Engineering a Minibinder Against a Bacterial Single-Stranded DNA-Binding Protein

The surface covered by this minibinder was a stretch of beta sheet on a bacterial single-stranded DNA-binding protein, where hydrophobic side chains lay beside charged residues and a polar loop. Every structure and binding effect described here was predicted by computation rather than measured.

Target sequence: MRTINKVILIGNITKDPFVKTTTGDKKVATFTVATNRYYKNATGESQSEAEYTNCVCWGPLAERAEQFLRKGKLVYIEGRLKTRVIDKEDGTRLYKTEVVVGQLIFLSKRDEFSEEPLESESKADASLDDFSDLDI

Starting binder, 83 residues: DSDAEDFAENLAALMRIARRMRPQMPPGTFREDFRDVMREFFRNFFREEGGEELTERQQALIDAAAEAMFRLILAELDREERQ

Predicted structure:
Amino acid sequence: MRTINKVILIGNITKDPFVKTTTGDKKVATFTVATNRYYKNATGESQSEAEYTNCVCWGPLAERAEQFLRKGKLVYIEGRLKTRVIDKEDGTRLYKTEVVVGQLIFLSKRDEFSEEPLESESKADASLDDFSDLDI
Amino acid sequence: DSDAEDFAENLAALMRIARRMRPQMPPGTFREDFRDVMREFFRNFFREEGGEELTERQQALIDAAAEAMFRLILAELDREERQ
């Protein structure tokens, strides 16, 4: 049976990316994207709700994120949800859901040391599915 | 280097974004969401660094410009789809 796991986000980065090289010499960049929802509550009043989504980039895409992403930048994200299971010291499990980024497009003014922004794309993320490589 | 070059590069990125979003979303959802993206981008691009918020008049002019550019991008996507 065919299934679909696709996420599209457009929003602002909440902090500069955290960038690290894993034991396998793969670069990883993590960051959080803020998005807003606007809706009316039961009494018809306008409300807004911020959602914060954790994103992870690998390899060449992580390098581009390191180079061009800064707190406050507007970005377009395509990716898939991936849930990691973390076994804690007290025997409980923590489930951490992140967007594994496959496409990253930058918006905002450039920093003076940046190169021109380019559409960034990673290959299908099957080869980067190792949950044990993340220690964020 | 000028703000005009930076703006033009960002418009090219928005066009690439529109090309990726549109086939992946219901048409009505794409239009509503992309309009909002254009509006947010224009407001952020023209907001002064560390300065005052935009006046209501400035906001209205920027929103009108965003709407005009949004419609141009939609027209270009439609033209591409017919090819």

The target's strands presented I10, Y76, I105 and L107 to the binder's first two helices, while its loop supplied S108, K109 and R110. Each round altered the best design so far, called the reference, and was judged against it.

In round 1, F41M in helix 2 made the binder's predicted binding far worse. F41 had rested against target L107, and the variant could not be placed confidently on the target. A flexible methionine was probably a poor replacement for the broad, rigid ring. The starting design remained the reference.

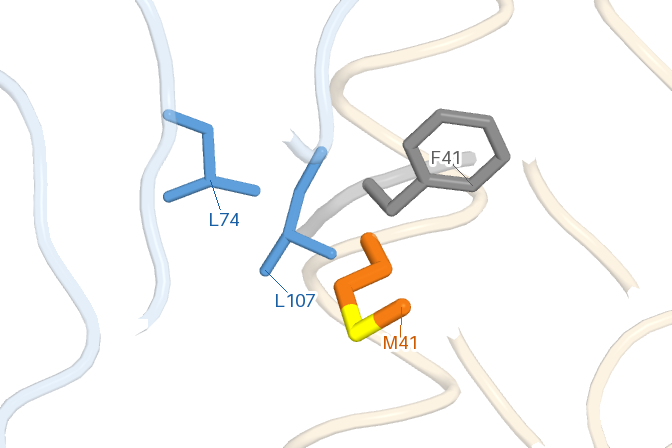
F41M is shown near target L74 and L107, with the old side chain gray, the new one orange and target residues blue. The close-ups each come from a single predicted structure, whose polar contacts are dashed; the text counts only contacts that most of the models share.

Round 2 combined E9Q and Q24G in helix 1, and was predicted to leave the binder much less able to bind. E9 had formed a salt bridge with target R110, while Q24 had hydrogen-bonded to target K6 and E78 and touched I8. No reliable complex emerged. Glutamine lacks the charge, and glycine has no side chain and loosens helices, so either substitution could have been responsible. Both were dropped.

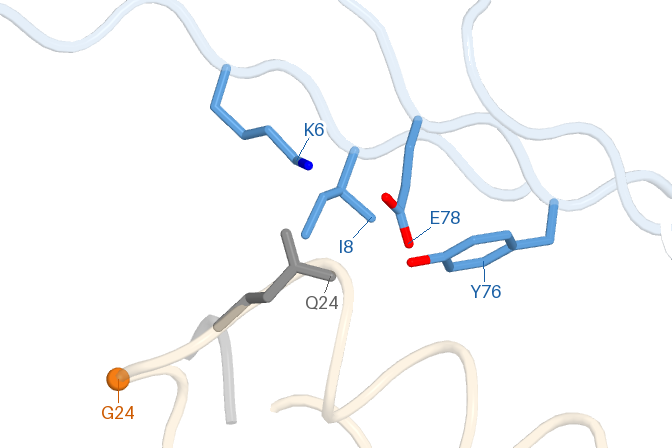
Q24G is overlaid on the earlier pose, near target K6, I8, Y76 and E78.

With D1S and F45A applied in round 3, modelled binding was reduced, and the pair was discarded. The binder's N-terminal residue made no lasting contact in either form. In helix 2, F45 had lain against target K109, which alanine only grazed, and binder R20 also lost its packing against target E78. The missing ring was the likelier cause, although it was not tested alone.

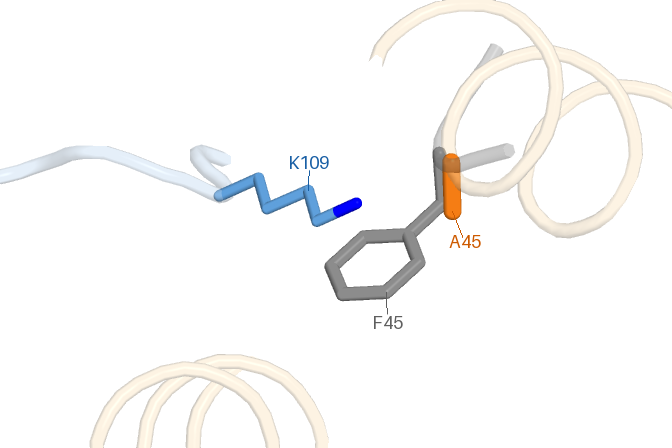
F45A is shown beside target K109.

In round 4, the calculations indicated that A13L in helix 1 strongly disfavored complex formation. A13 had just brushed target I105, F106 and L107, and with leucine no convincing binding position was found. The light contact apparently marked a tight space with little room to fill, and alanine stayed.

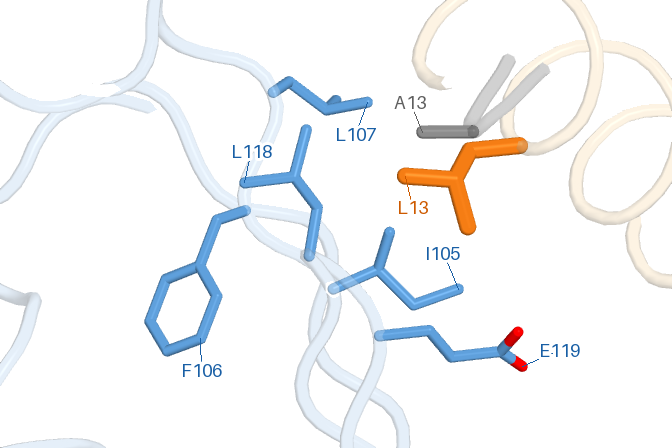
A13L is shown with target I105, F106, L107, L118 and E119.

Round 5 introduced M21R in helix 1, which made computed binding far worse. M21 had nestled against target I10 and Y76, whereas the variant had no well-defined place on the target. Bringing a charge onto this nonpolar patch was plausibly costly. The reference was unchanged.

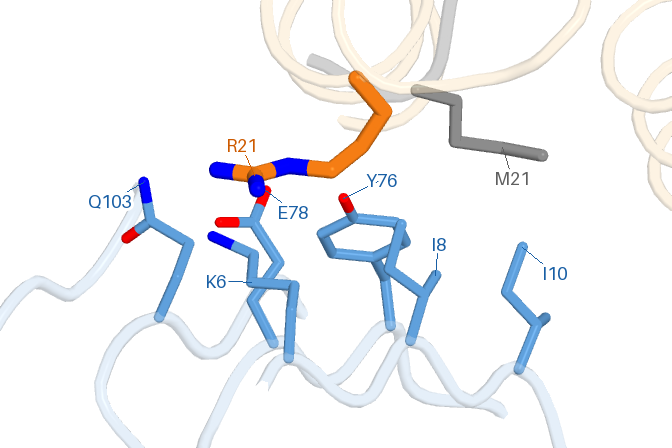
M21R is overlaid on the earlier pose, near target residues including I10, Y76 and E78.

The N44Y variant of round 6 was predicted to be far better able to bind. N44, in helix 2, had made no steady contact. Tyrosine reached target K73, L74, L107, S108 and K109 and hydrogen-bonded to the backbone of L74 and L107. Binder F41 gained contact with target L74, and binder F45 with target R110, although binder R20 no longer packed against target E78. A large ring with a polar tip seemed well suited to this junction of sheet and loop. The variant became the reference.

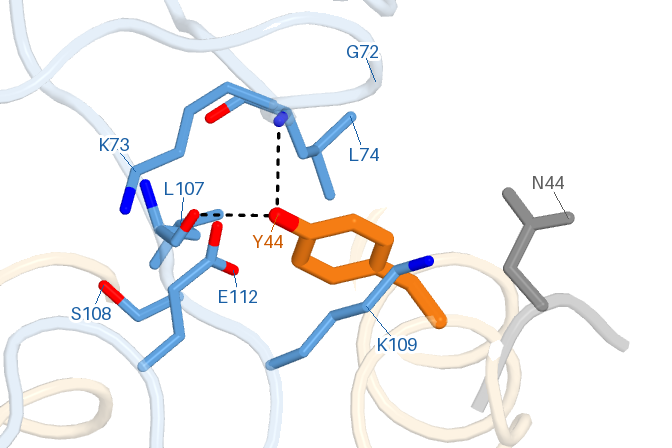
N44Y is shown among target residues including K73, L74, L107, S108 and K109.

With N10H and F41R applied in round 7, expected binding was sharply reduced. N10, in helix 1, had touched target L107 and hydrogen-bonded to the backbone of S108, while F41 had covered target L74 and L107. The variant's placement was uncertain. Arginine would suit those leucines poorly, and histidine might disrupt the hydrogen bond, but this round could not separate the effects. Neither was kept.

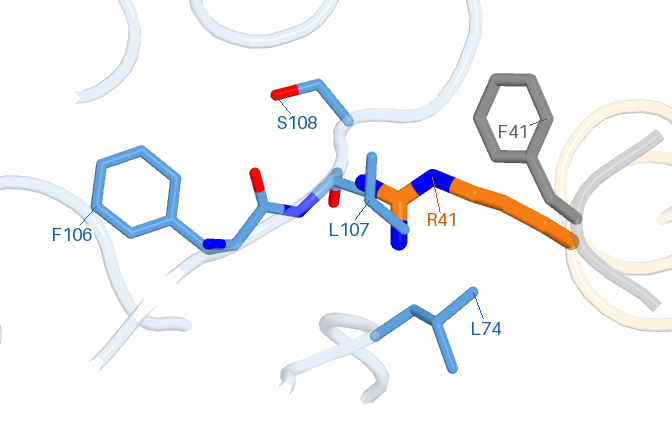
F41R is overlaid on the earlier pose, near target L74, F106, L107 and S108.

For round 8, the calculations indicated that M21Y strongly disfavored association, and it was rejected. Methionine's contacts with target I10 and Y76 gave way to an unresolved binding mode. Since arginine had also failed here, the site probably needed a nonpolar side chain of modest bulk.

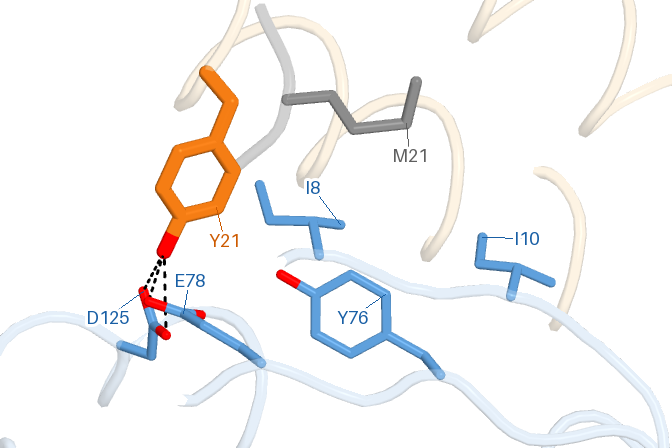
M21Y is shown with target I8, I10, Y76, E78 and D125.

In round 9, N10H alone made predicted binding far worse. Asparagine had engaged target L107 and the S108 backbone, but histidine yielded no dependable complex, even with binder F41 intact. The bulkier ring likely could not reproduce the small amide's hydrogen-bond geometry. N10 was retained.

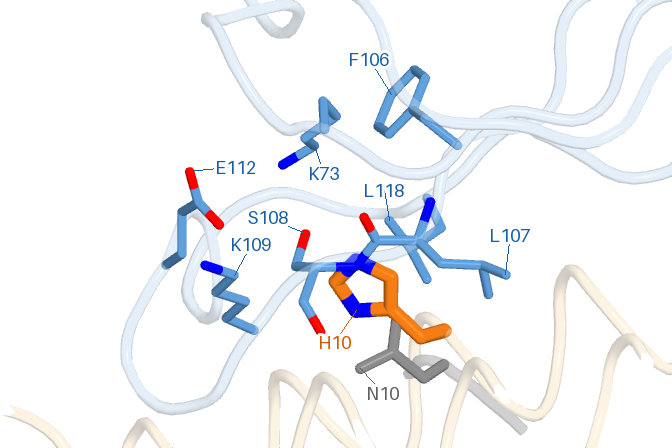
N10H is overlaid on the earlier pose, near target residues including F106, L107 and S108.

Round 10 paired A13V with F46E, and was predicted to leave the binder much less able to bind. A13 had skimmed target I105, F106 and L107, and F46 in helix 2 had leaned on target R110. The variant could not be positioned reliably and was set aside. Crowding by valine would agree with the A13L result, but exchanging an aromatic ring for a charge could also have contributed.

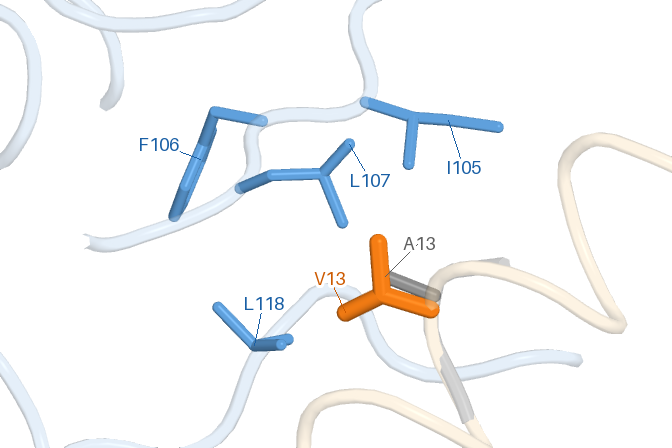
A13V is overlaid on the earlier pose, near target I105, F106, L107 and L118.

With A12P in helix 1 and D33A in helix 2 applied in round 11, modelled binding was enhanced. Neither position made steady contact before or after. Elsewhere, binder D6 came to rest on target R110, and binder R20 regained its packing against target E78. Proline usually distorts a helix and may have adjusted its fit, but the mechanism was unclear, and neither substitution could be credited alone. Both joined N44Y in the new reference.

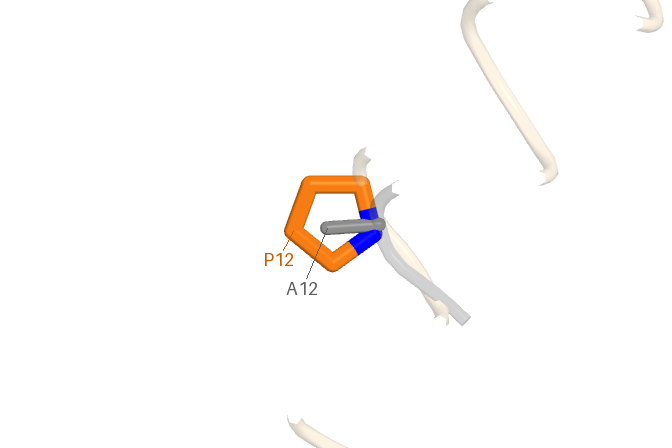
A12P is shown with the old binder overlaid on the new pose and no target residue close enough to draw.

In round 12, the calculations indicated that E5H with F41M strongly disfavored complex formation. In helix 1, E5 had touched target L118, whereas histidine met target R110. M41 kept the contacts with target L74 and L107, yet the binder shifted. Its D6 gained a hydrogen bond to the target R110 backbone, while its D3 lost a salt bridge to R110 and its R20 lost packing against target E78. Round 1 cast suspicion on F41M without clearing E5H, and both were dropped.

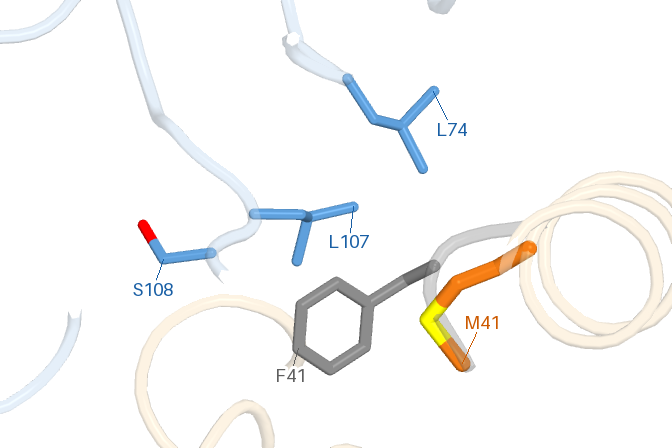
F41M is shown with target L74, L107 and S108.

Round 13 brought I17L and E76L, which together made computed binding far worse. I17, in helix 1, had fitted against target Y76, I105 and L107, while binder E76 in helix 3 had no stable contact. No trustworthy arrangement was found, and the reference stood. Leucine's different branching may have spoiled a close fit, though an effect of E76L on the fold remained possible.

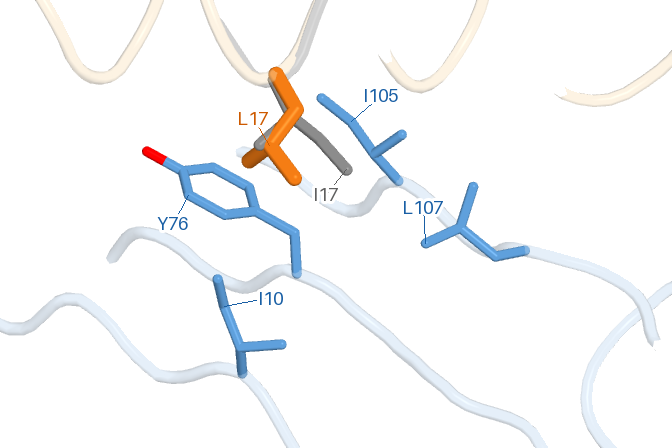
I17L is overlaid on the earlier pose, near target I10, Y76, I105 and L107.

The A65K variant of round 14 was expected to be far less able to bind, and was not kept. Neither residue at this helix 3 position engaged the target steadily, but the binder moved. Its D3 lost the salt bridge to target R110, its D6 traded target F113 for the R110 backbone, and its E48 met target K109. The contacts did not explain the movement; lysine may have disturbed packing between the helices.

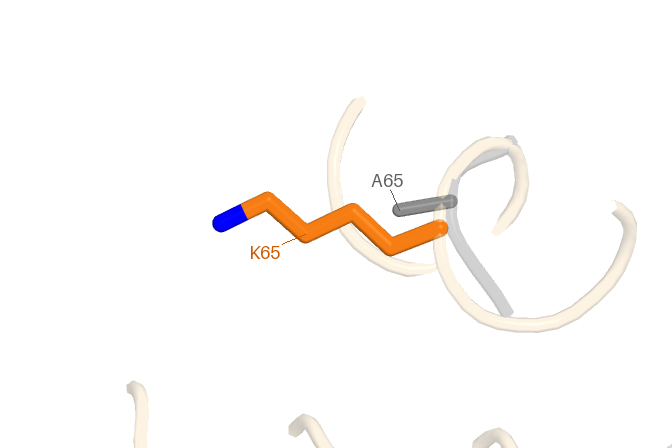
A65K is shown with the old binder overlaid on the new pose and no target residue within drawing range.

With D3V applied to helix 1 in round 15, predicted binding was greatly reduced. D3 had paired with target R110 while lying near the like-charged target D111, and valine held neither. In the shifted complex, binder E5 took up a salt bridge to R110, but binder D6 lost target F113 and binder F41 lost target L74. Aspartate seemed to help set the binder's position despite the nearby repulsion, and it stayed.

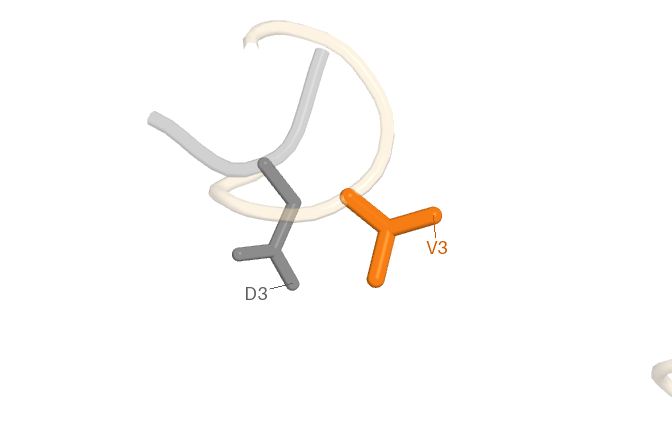
D3V is shown with the old binder overlaid on the new pose and no target residue near enough to include.

In round 16, the calculations indicated that A4L in helix 1 with M69A in helix 3 was roughly neutral toward complex formation. Neither position held a steady target contact in either design, consistent with the lack of change. The reference was retained.

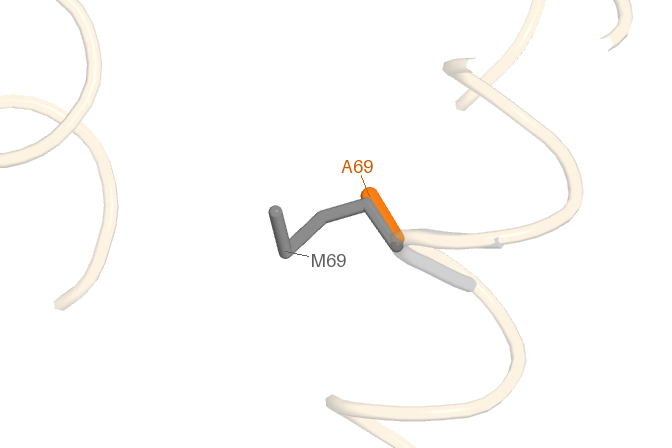
M69A is shown with the old binder overlaid on the new pose and no target residue close enough to draw.

The best design was that of round 11, which carried A12P, D33A and N44Y. Its interface was modelled confidently, and it was predicted to bind far better than the start.

Final binder: DSDAEDFAENLPALMRIARRMRPQMPPGTFREAFRDVMREFFRYFFREEGGEELTERQQALIDAAAEAMFRLILAELDREERQ

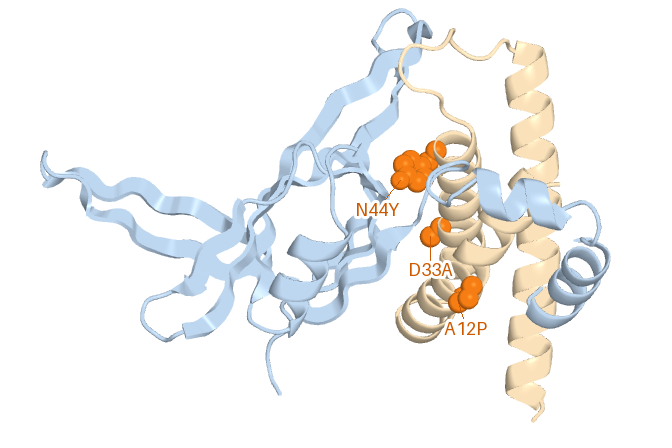
The final complex is shown with the target pale blue, the binder pale orange and the side chains of A12P, D33A and N44Y as orange spheres.

Overall, the predictions favored a closely fitted hydrophobic center, with binder L14, I17, M21, V37 and F41 covering target I10, L74, Y76, I105 and L107. They preferred a small residue at binder position 13, methionine at 21 and aromatic rings at 41 and probably 45. The clearest gain came from tyrosine at 44, which combined broad packing with hydrogen bonds to the target backbone. Around this center, the favored design placed binder N10 against the target S108 backbone, binder R20 and Q24 against target E78, and the acidic binder residues D3, E48 and E49 against target K109 or R110. The predictions argued against enlarging binder positions 10 and 13, putting charge or bulk at 21, removing the acid at 3, and assuming that a position without contacts, such as 65, was free to change.